# Nanobody variants against a Corynebacterium HNH protein

The target was an HNH endonuclease signature motif containing protein from Corynebacterium, possibly just one domain of it. The site combined a largely hydrophobic patch of strands with a helical stretch bearing both nonpolar side chains and arginines.

Target sequence: MDQAAMRVSPAYSTPPLIGAYVEGRDGVCRWPGCNRPAFSCQKDHRIDFSEGGKTTAGNLASLCQHHHNIKTDRSAFYIMDPHSGDIVWLFQDGRWEYDEPQGPLATKNKNWALTVAQAIAARRRNAAKERTDT

Starting nanobody: EVQLVESGGGLVQPGGSLRLSCTTSTSGRLVYNMGWYRQAPGKQRELVASIIIFGSTDYADSMKGRFTISRDNARNTVFLEMNNLTTEDTAVYYCNAEAINVAGEEGDYWGQGTQVTVSS

Co-folded model of the target and the binder:
Amino acid sequence: MDQAAMRVSPAYSTPPLIGAYVEGRDGVCRWPGCNRPAFSCQKDHRIDFSEGGKTTAGNLASLCQHHHNIKTDRSAFYIMDPHSGDIVWLFQDGRWEYDEPQGPLATKNKNWALTVAQAIAARRRNAAKERTDT
Amino acid sequence: EVQLVESGGGLVQPGGSLRLSCTTSTSGRLVYNMGWYRQAPGKQRELVASIIIFGSTDYADSMKGRFTISRDNARNTVFLEMNNLTTEDTAVYYCNAEAINVAGEEGDYWGQGTQVTVSS
């Protein structure tokens, strides 16, 4: 499974090997408290593919259709550490929650300083695009 | 609105210890970085220590080993434990917080400062 964790795909769609690793890491949907099995979830890019985010296990999180839609409509966002798969969610009401992957392939190796810097840069770019689209 | 409330400053003898704390109130924001800066009379403000949400720390070289930063992420509270203080540590200490909301709007916020005086 370590080789799947290191694979990089140039395509947006998720190759089966990478998908299987992400499912084995996550166990369930990464929305806090959701128990939908990861194998029935979509694979969400933590850094958008259009912004240079690659299709790698470290850039994918399992979200069921319901919670994927909520994230896509910008009612919530998350920052995921690509090594551990740990996630912090921020919701519109200002709550945040920390979520750990529940599958057997999860690791504890983290670099939150780099992870936060990457997430802030991506959010800044998206906010600028929205201002120009109005 | 974001407000920072600092406490723990005061007068202490050389070799003594102080614990600073700062609580950040936020609405709709994730506070992803908090820290302490200081400014002595006639000097520029300098980083003392900072801590990223979930524990990644950064210290100015001269403070390493004497000062410890820690953070309660649930309460958006940062602490600075200062040990083996010398007169060179006398300064106003400022709390800093960096935060972002779901729309990607960032903020950089500062406390009013708390005086630390090290004098025999």
């Amino acid at each position: 499974m370590d080789q799947a964790a290191m694979r990089v795909s140039p395509a947006y769609s998720t190759p089966p090997l990478i998908g299987a690793y992400v499912e084995g890491r996550d166990g369930v949907c990464r929305w806090p408290g959701c128990n939908r099995p990861a194998f029935s979830c979509q694979k969400d890019h933590r850094i958008d593919f259009s912004e240079g985010g690659k299709t790698t296990a470290g850039n994918l999180a399992s979200l069921c259709q319901h919670h994927h839609n909520i994230k896509t409509d910008r009612s919530a966002f998350y920052i995921m550490d690509p090594h551990s798969g740990d996630i912090v969610w921020l919701f519109q009401d200002g709550r945040w929650e920390y979520d750990e992957p529940q599958g057997p392939l999860a690791t504890k190796n983290k670099n939150w300083a780099l992870t936060v810097a990457q997430a802030i840069a991506a959010r800044r770019r998206n906010a600028a695009k929205e201002r120009t689209d109005t | 609105e974001v407000q920072l409330v600092e406490s723990g400053g005061g007068l202490v003898q050389p070799g003594g210890s102080l614990r600073l704390s700062c609580t950040t109130s936020t609405s709709g924001r994730l506070v992803y970085n908090m820290g302490w800066y200081r400014q002595a009379p006639g000097k520029q403000r300098e980083l003392v220590a900072s801590i990223i949400i979930f524990g990644s720390t950064d210290y100015a070289d001269s403070m390493k080993g004497r000062f410890t930063i820690s953070r309660d992420n649930a309460r958006n509270t940062v602490f600075l434990e200062m040990n083996n203080l010398t007169t060179e540590d006398t300064a106003v200490y400022y709390c800093n917080a960096e935060a972002i909301n779901v729309a990607g709007e960032e903020g950089d916020y500062w406390g009013q400062g708390t005086q630390v005086t090290v004098s025999s």

Numbering runs sequentially along each chain and follows no antibody scheme. All structures and outcomes here were computed by comparing predicted complexes, and none was measured.

## 1. N101Q/E106W

In the binder's CDR3, Asn101 grazed target Leu90 and Arg123, while Glu106 formed a salt bridge with Arg124. Honestly, the N101Q/E106W variant looked like a step backward in predicted binding. It had no reliable pose. Trading a salt bridge for a bulky indole may have hurt, but the two replacements could not be separated.

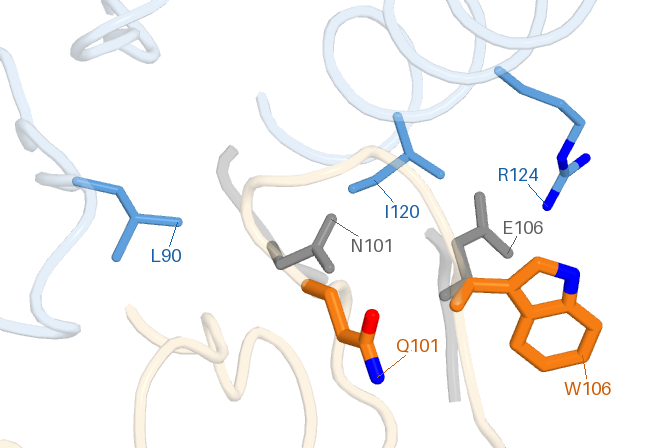
N101Q/E106W laid onto the earlier pose near target Leu90, Ile120 and Arg124, with old side chains gray, new ones orange and target residues blue. The close-ups each come from a single predicted structure, whose polar contacts are dashed; the text follows the consensus of the predictions, so the two can differ.

## 2. G104S

Gly104, also in CDR3, made only glancing contact with target Arg123 and Ala127. The predicted verdict on G104S was reduced binding. The model could not place this variant with confidence, and such faint original contacts did not explain the loss.

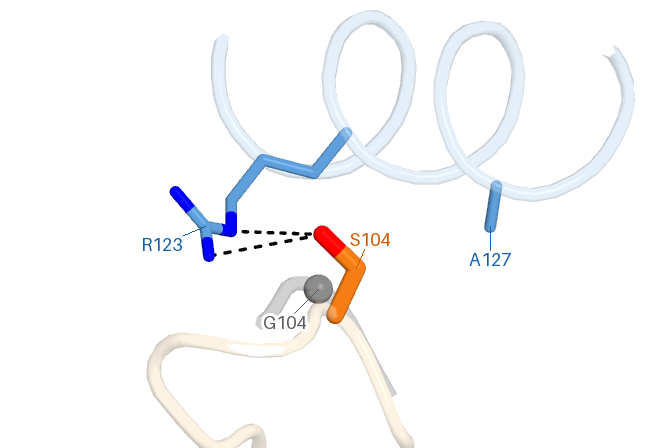
G104S beside target Arg123 and Ala127.

## 3. I53Q/S56A

In CDR2, Ile53 brushed target Trp112 and Val116, and Ser56 rested on Ala113. Predicted affinity after I53Q/S56A was reduced, and no convincing pose emerged. A polar amide may have suited those nonpolar neighbours poorly, though the lost serine hydroxyl could also have mattered.

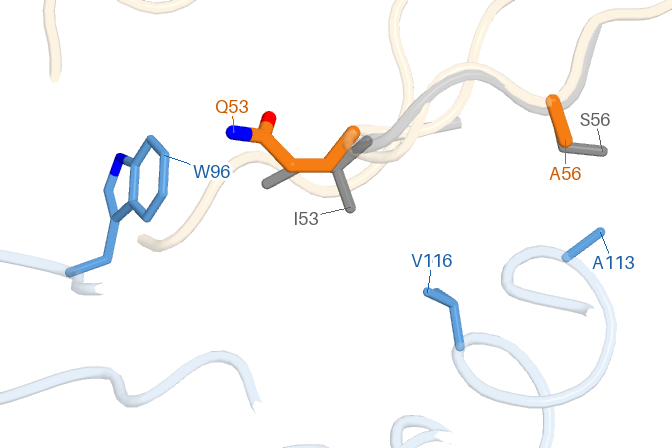
I53Q/S56A laid onto the earlier pose near target Trp96, Ala113 and Val116.

## 4. V102N/G104A

Binder Val102 sat against target Phe77, Leu90, Phe91 and Gln92, and its backbone hydrogen-bonded to Arg123. Gly104 lay at the edge of the interface. Following V102N/G104A, the complex was predicted to be less stable. Its pose was uncertain. Asparagine would be costly to bury among those hydrophobic residues, but the alanine may have contributed too.

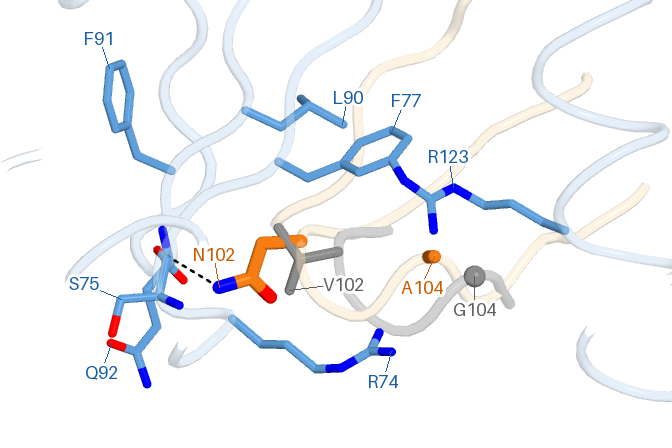
V102N/G104A with target Phe77, Leu90, Phe91, Gln92 and Arg123.

## 5. I52S

Ile52 of CDR2 lay against target Trp112, Ala113 and Val116. With I52S, engagement of the target was expected to be roughly preserved. Ser52 made no consistent contact, and the pose shifted. Binder Leu30, Tyr32 and Phe54 all reached target Ile79, while Tyr32 left Val116 and Ile120 and Phe54 left Trp96. The new packing probably offset the old. The starting design remained the current lead.

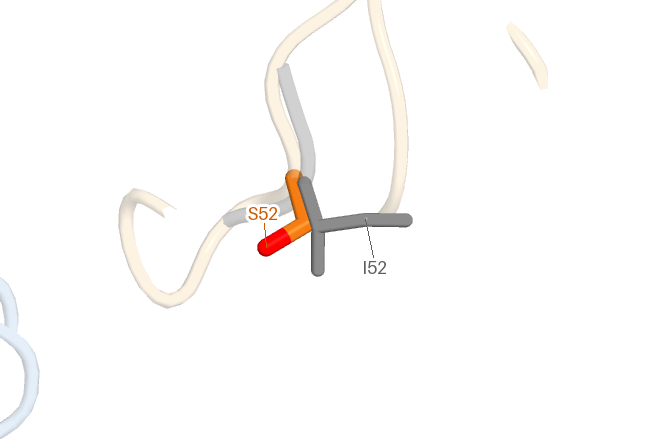
I52S with the old binder laid onto the new pose and no target residue close enough to draw.

## 6. Y32L

Tyr32 of CDR1 contacted Val116 and Ile120 on the target's helix. The Y32L variant looked like a large improvement in predicted binding, and it became the current lead.

Leu32 kept Ile120 and picked up Ile79, linking helix and strand. Binder Ile53 now reached target Trp96, and binder Glu98 gained packing on Ile120 and a salt bridge with Arg124. Val102 gave up Phe77 and its hydrogen bond to Arg123. The smaller, aliphatic side chain probably fitted better between the two isoleucines and let neighbouring loops settle onto the target.

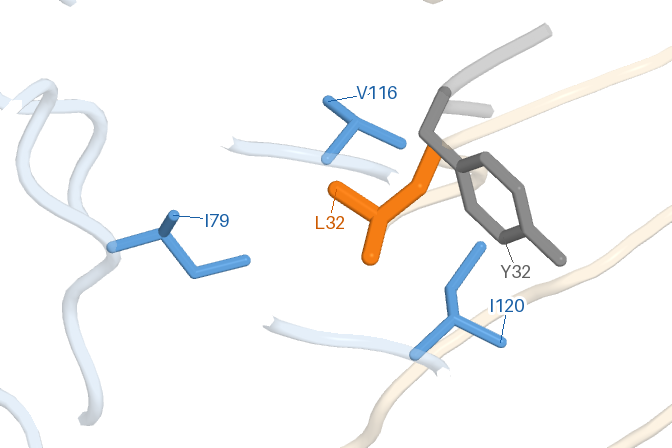
Y32L among target Ile79, Val116 and Ile120.

## 7. F54W/I100L

Phe54 of CDR2 nestled among target Val88, Trp96, Tyr98 and Trp112, while Ile100 of CDR3 touched Phe77 and Arg123. The computed verdict on F54W/I100L was sharply reduced binding, with no dependable pose. Both replacements stayed hydrophobic, which pointed to shape. The indole may have crowded the aromatic cluster, or leucine's different branching may have fitted badly.

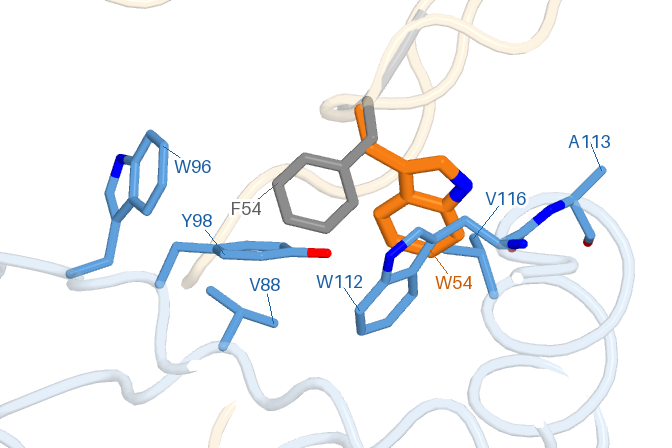
F54W laid onto the earlier pose among target Val88, Trp96, Tyr98 and Trp112.

## 8. V102D

In the current lead, Val102 contacted target Ala76, Leu90, Phe91 and Gln92. Predicted affinity after V102D fell steeply, and the model found no settled pose. This time the position was changed alone. The likely cause was the cost of stripping water from a carboxylate on a mostly nonpolar patch, consistent with the earlier asparagine variant.

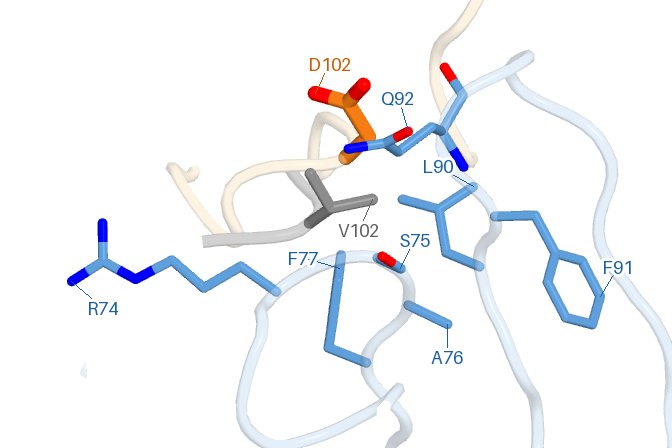
V102D with target Ala76, Leu90, Phe91 and Gln92.

## 9. I100V/E106Y

Binder Ile100 leaned on target Phe77 and Arg123. Glu106 lay against Ile120 and Arg123 and paired with Arg124. Following I100V/E106Y, the modelled complex was more stable, and this variant became the current lead.

Val100 retained only Phe77, Tyr106 packed against Arg123 and Arg124, and binder Val102 lost Gln92. An aromatic ring can lie favourably along arginine side chains, which may have outweighed the lost salt bridge. The shorter valine could equally have eased the fit, so neither replacement could take the credit alone.

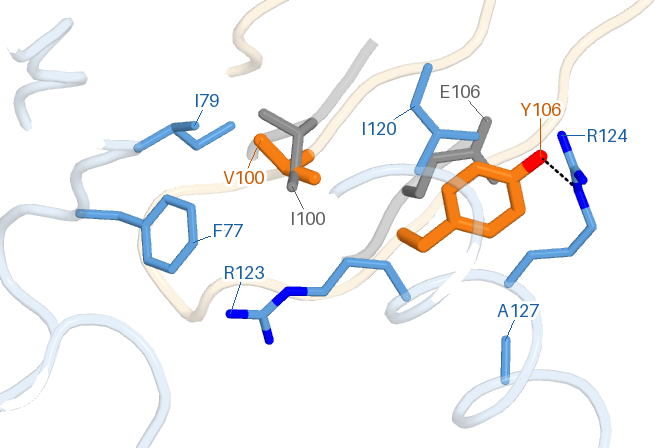
I100V/E106Y with target Phe77, Ile120, Arg123 and Arg124.

## 10. L32F/V102P

Binder Leu32 spanned target Ile79 and Ile120, and Val102 rested on Leu90 and Phe91. With L32F/V102P, engagement was predicted to be severely impaired, and no credible pose remained. Phenylalanine restored aromatic bulk where leucine had outperformed tyrosine, while proline would constrain the CDR3 backbone. Either could have been responsible.

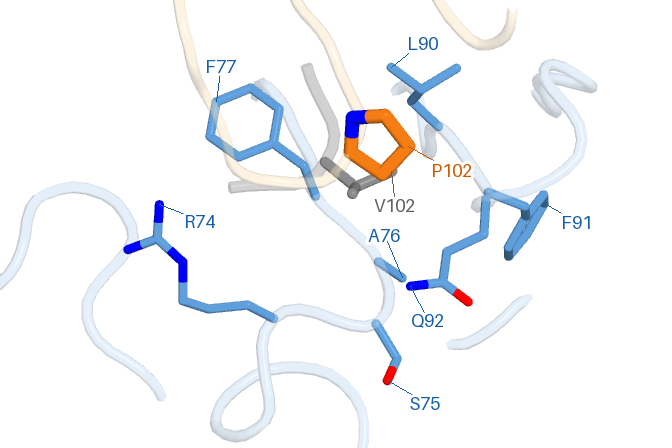
V102P with target Ala76, Phe77, Leu90 and Phe91.

## 11. A103R

Ala103 of CDR3 touched Arg74 in a target loop. Honestly, A103R looked like a wash in the prediction. Arg103 still packed on Arg74 but brought two positive charges close together, so any added contact may have been cancelled by repulsion. The replacement was not kept.

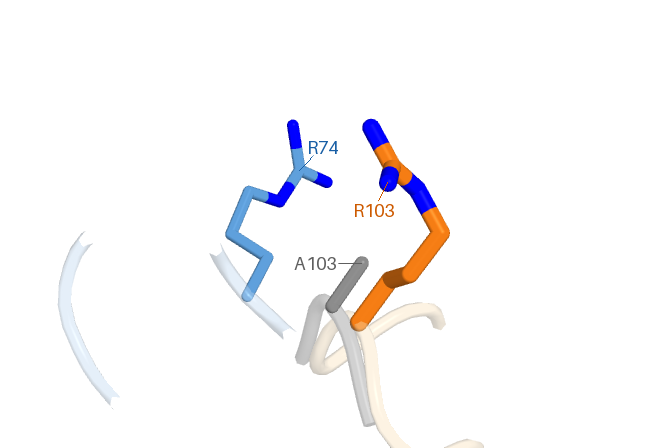
A103R beside target Arg74.

## 12. D108E

Asp108, late in CDR3, had no persistent contact with the target. The predicted verdict on D108E was essentially unchanged binding. Glu108 made no lasting contact either, although binder Val100 regained Arg123 and binder Glu105 came near the like-charged target Glu130. Lengthening an unengaged acid apparently mattered little, and the current lead stood.

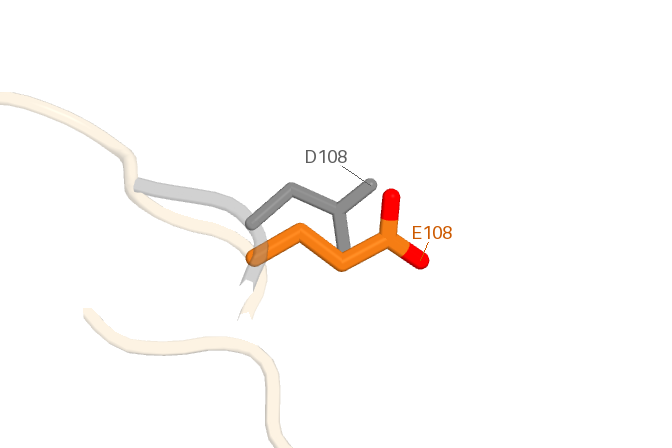
D108E, with no target residue close enough to draw.

## 13. F54L/G104D

Binder Phe54 contacted target Val88, Tyr98 and Trp112, and the Gly104 backbone hydrogen-bonded to Arg123. Computed affinity after F54L/G104D was about the same.

Leu54 stayed in the aromatic cluster, exchanging Val88 for Trp96. Asp104 packed on Phe77 and formed a salt bridge with Arg123. Binder Asn33 gained Ile120 and Val102 gained Ser75, while Ile52 lost Ala113. Both replacements seemed tolerated, though a gain from one could have masked a loss from the other. Neither was carried forward.

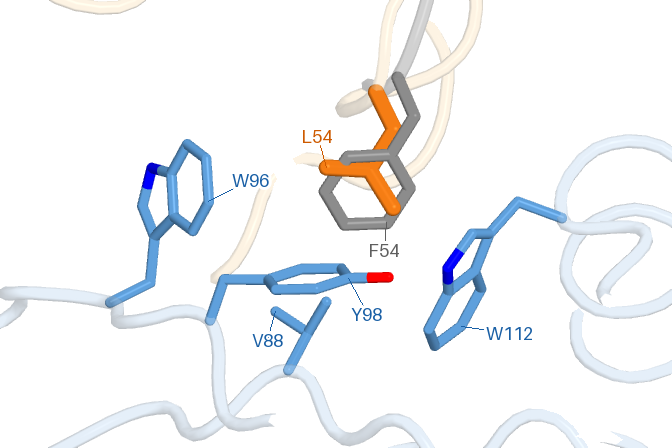
F54L among target Val88, Trp96, Tyr98 and Trp112.

## 14. Y106F

Binder Tyr106 lay along target Arg123 and Arg124. Following Y106F, the complex was predicted to be about equally stable. Phe106 packed on Ile120 and Arg123 instead, suggesting that the hydroxyl was dispensable. The current lead kept its tyrosine.

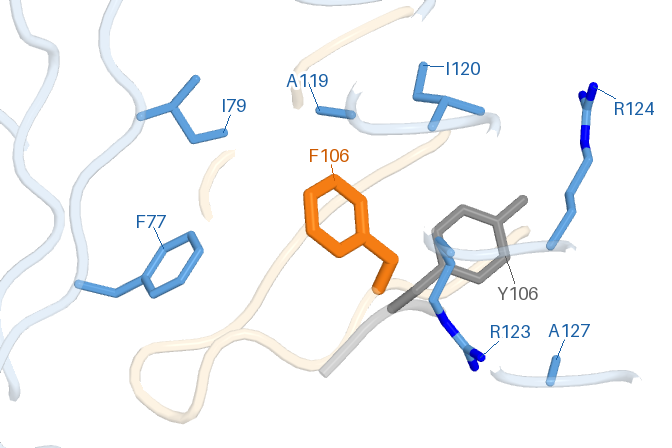
Y106F with target Ile120, Arg123 and Arg124.

## 15. E98F

Binder Glu98 in CDR3 rested on target Ile120 and formed a salt bridge with Arg124. With E98F, engagement was expected to be enhanced, and the variant became the current lead.

Phe98 covered Ala119, Ile120 and Arg123. Target Arg124 found new hydrogen-bond partners in binder Tyr37, from the framework, and Asn96, while binder Asn33 reached Ile120. Three contacts disappeared: binder Leu32 with Ile120, Ile52 with Ala113, and Asn73 with target Trp96. The ring probably covered the helix's nonpolar face better than glutamate had, with the new hydrogen bonds compensating for the salt bridge.

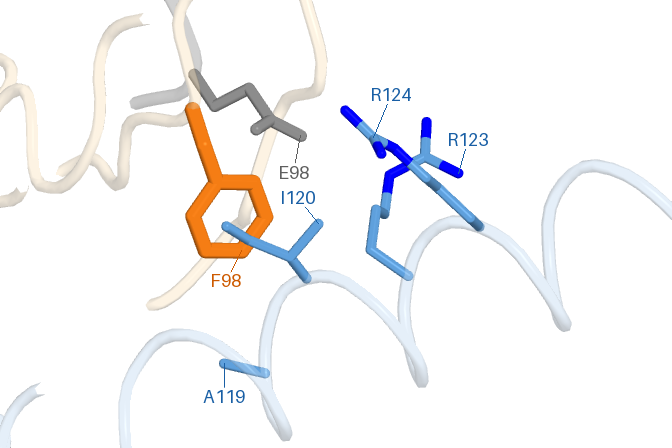
E98F against target Ala119, Ile120, Arg123 and Arg124.

## What this target wants from a binder

The best design carried Y32L/E98F/I100V/E106Y. It had a confidently modelled interface and was predicted to bind far better than the starting nanobody.

Final sequence: EVQLVESGGGLVQPGGSLRLSCTTSTSGRLVLNMGWYRQAPGKQRELVASIIIFGSTDYADSMKGRFTISRDNARNTVFLEMNNLTTEDTAVYYCNAFAVNVAGEYGDYWGQGTQVTVSS

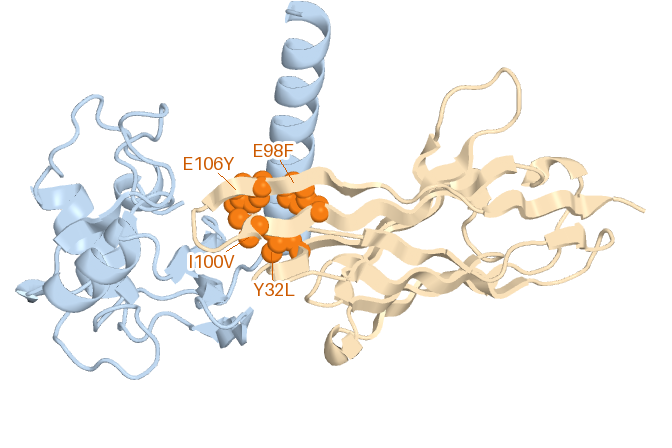
The final complex, with the target pale blue, the binder pale orange and side chains that differ from the start as orange spheres.

On the target's strands, the predictions favoured compact hydrophobic side chains: binder Leu32 on Ile79, Val100 on Phe77, and Val102 on Ala76, Leu90 and Phe91. Binder Leu30, Ile53 and Phe54 covered the patch around target Trp96. Leucine appeared acceptable at binder position 54, and Ile52 proved replaceable in the starting design, with a shift in pose.

Along the helix, the predictions favoured phenylalanine at binder position 98, over Ala119, Ile120 and Arg123, and accepted tyrosine or phenylalanine at 106. Target Arg124 still had polar partners in the final model, with hydrogen bonds from binder Tyr37 and Asn96 and a salt bridge from Asp108. In that model, Tyr106 made a backbone hydrogen bond to Arg123.

The predictions argued most clearly against aspartate at binder position 102 and favoured leucine over tyrosine at 32. Serine at 104 also fared poorly, although aspartate there was tolerated alongside F54L. Phenylalanine at 32, tryptophan at 54 or 106, leucine at 100, and asparagine or proline at 102 deserved caution, but each lost only in combination with another replacement.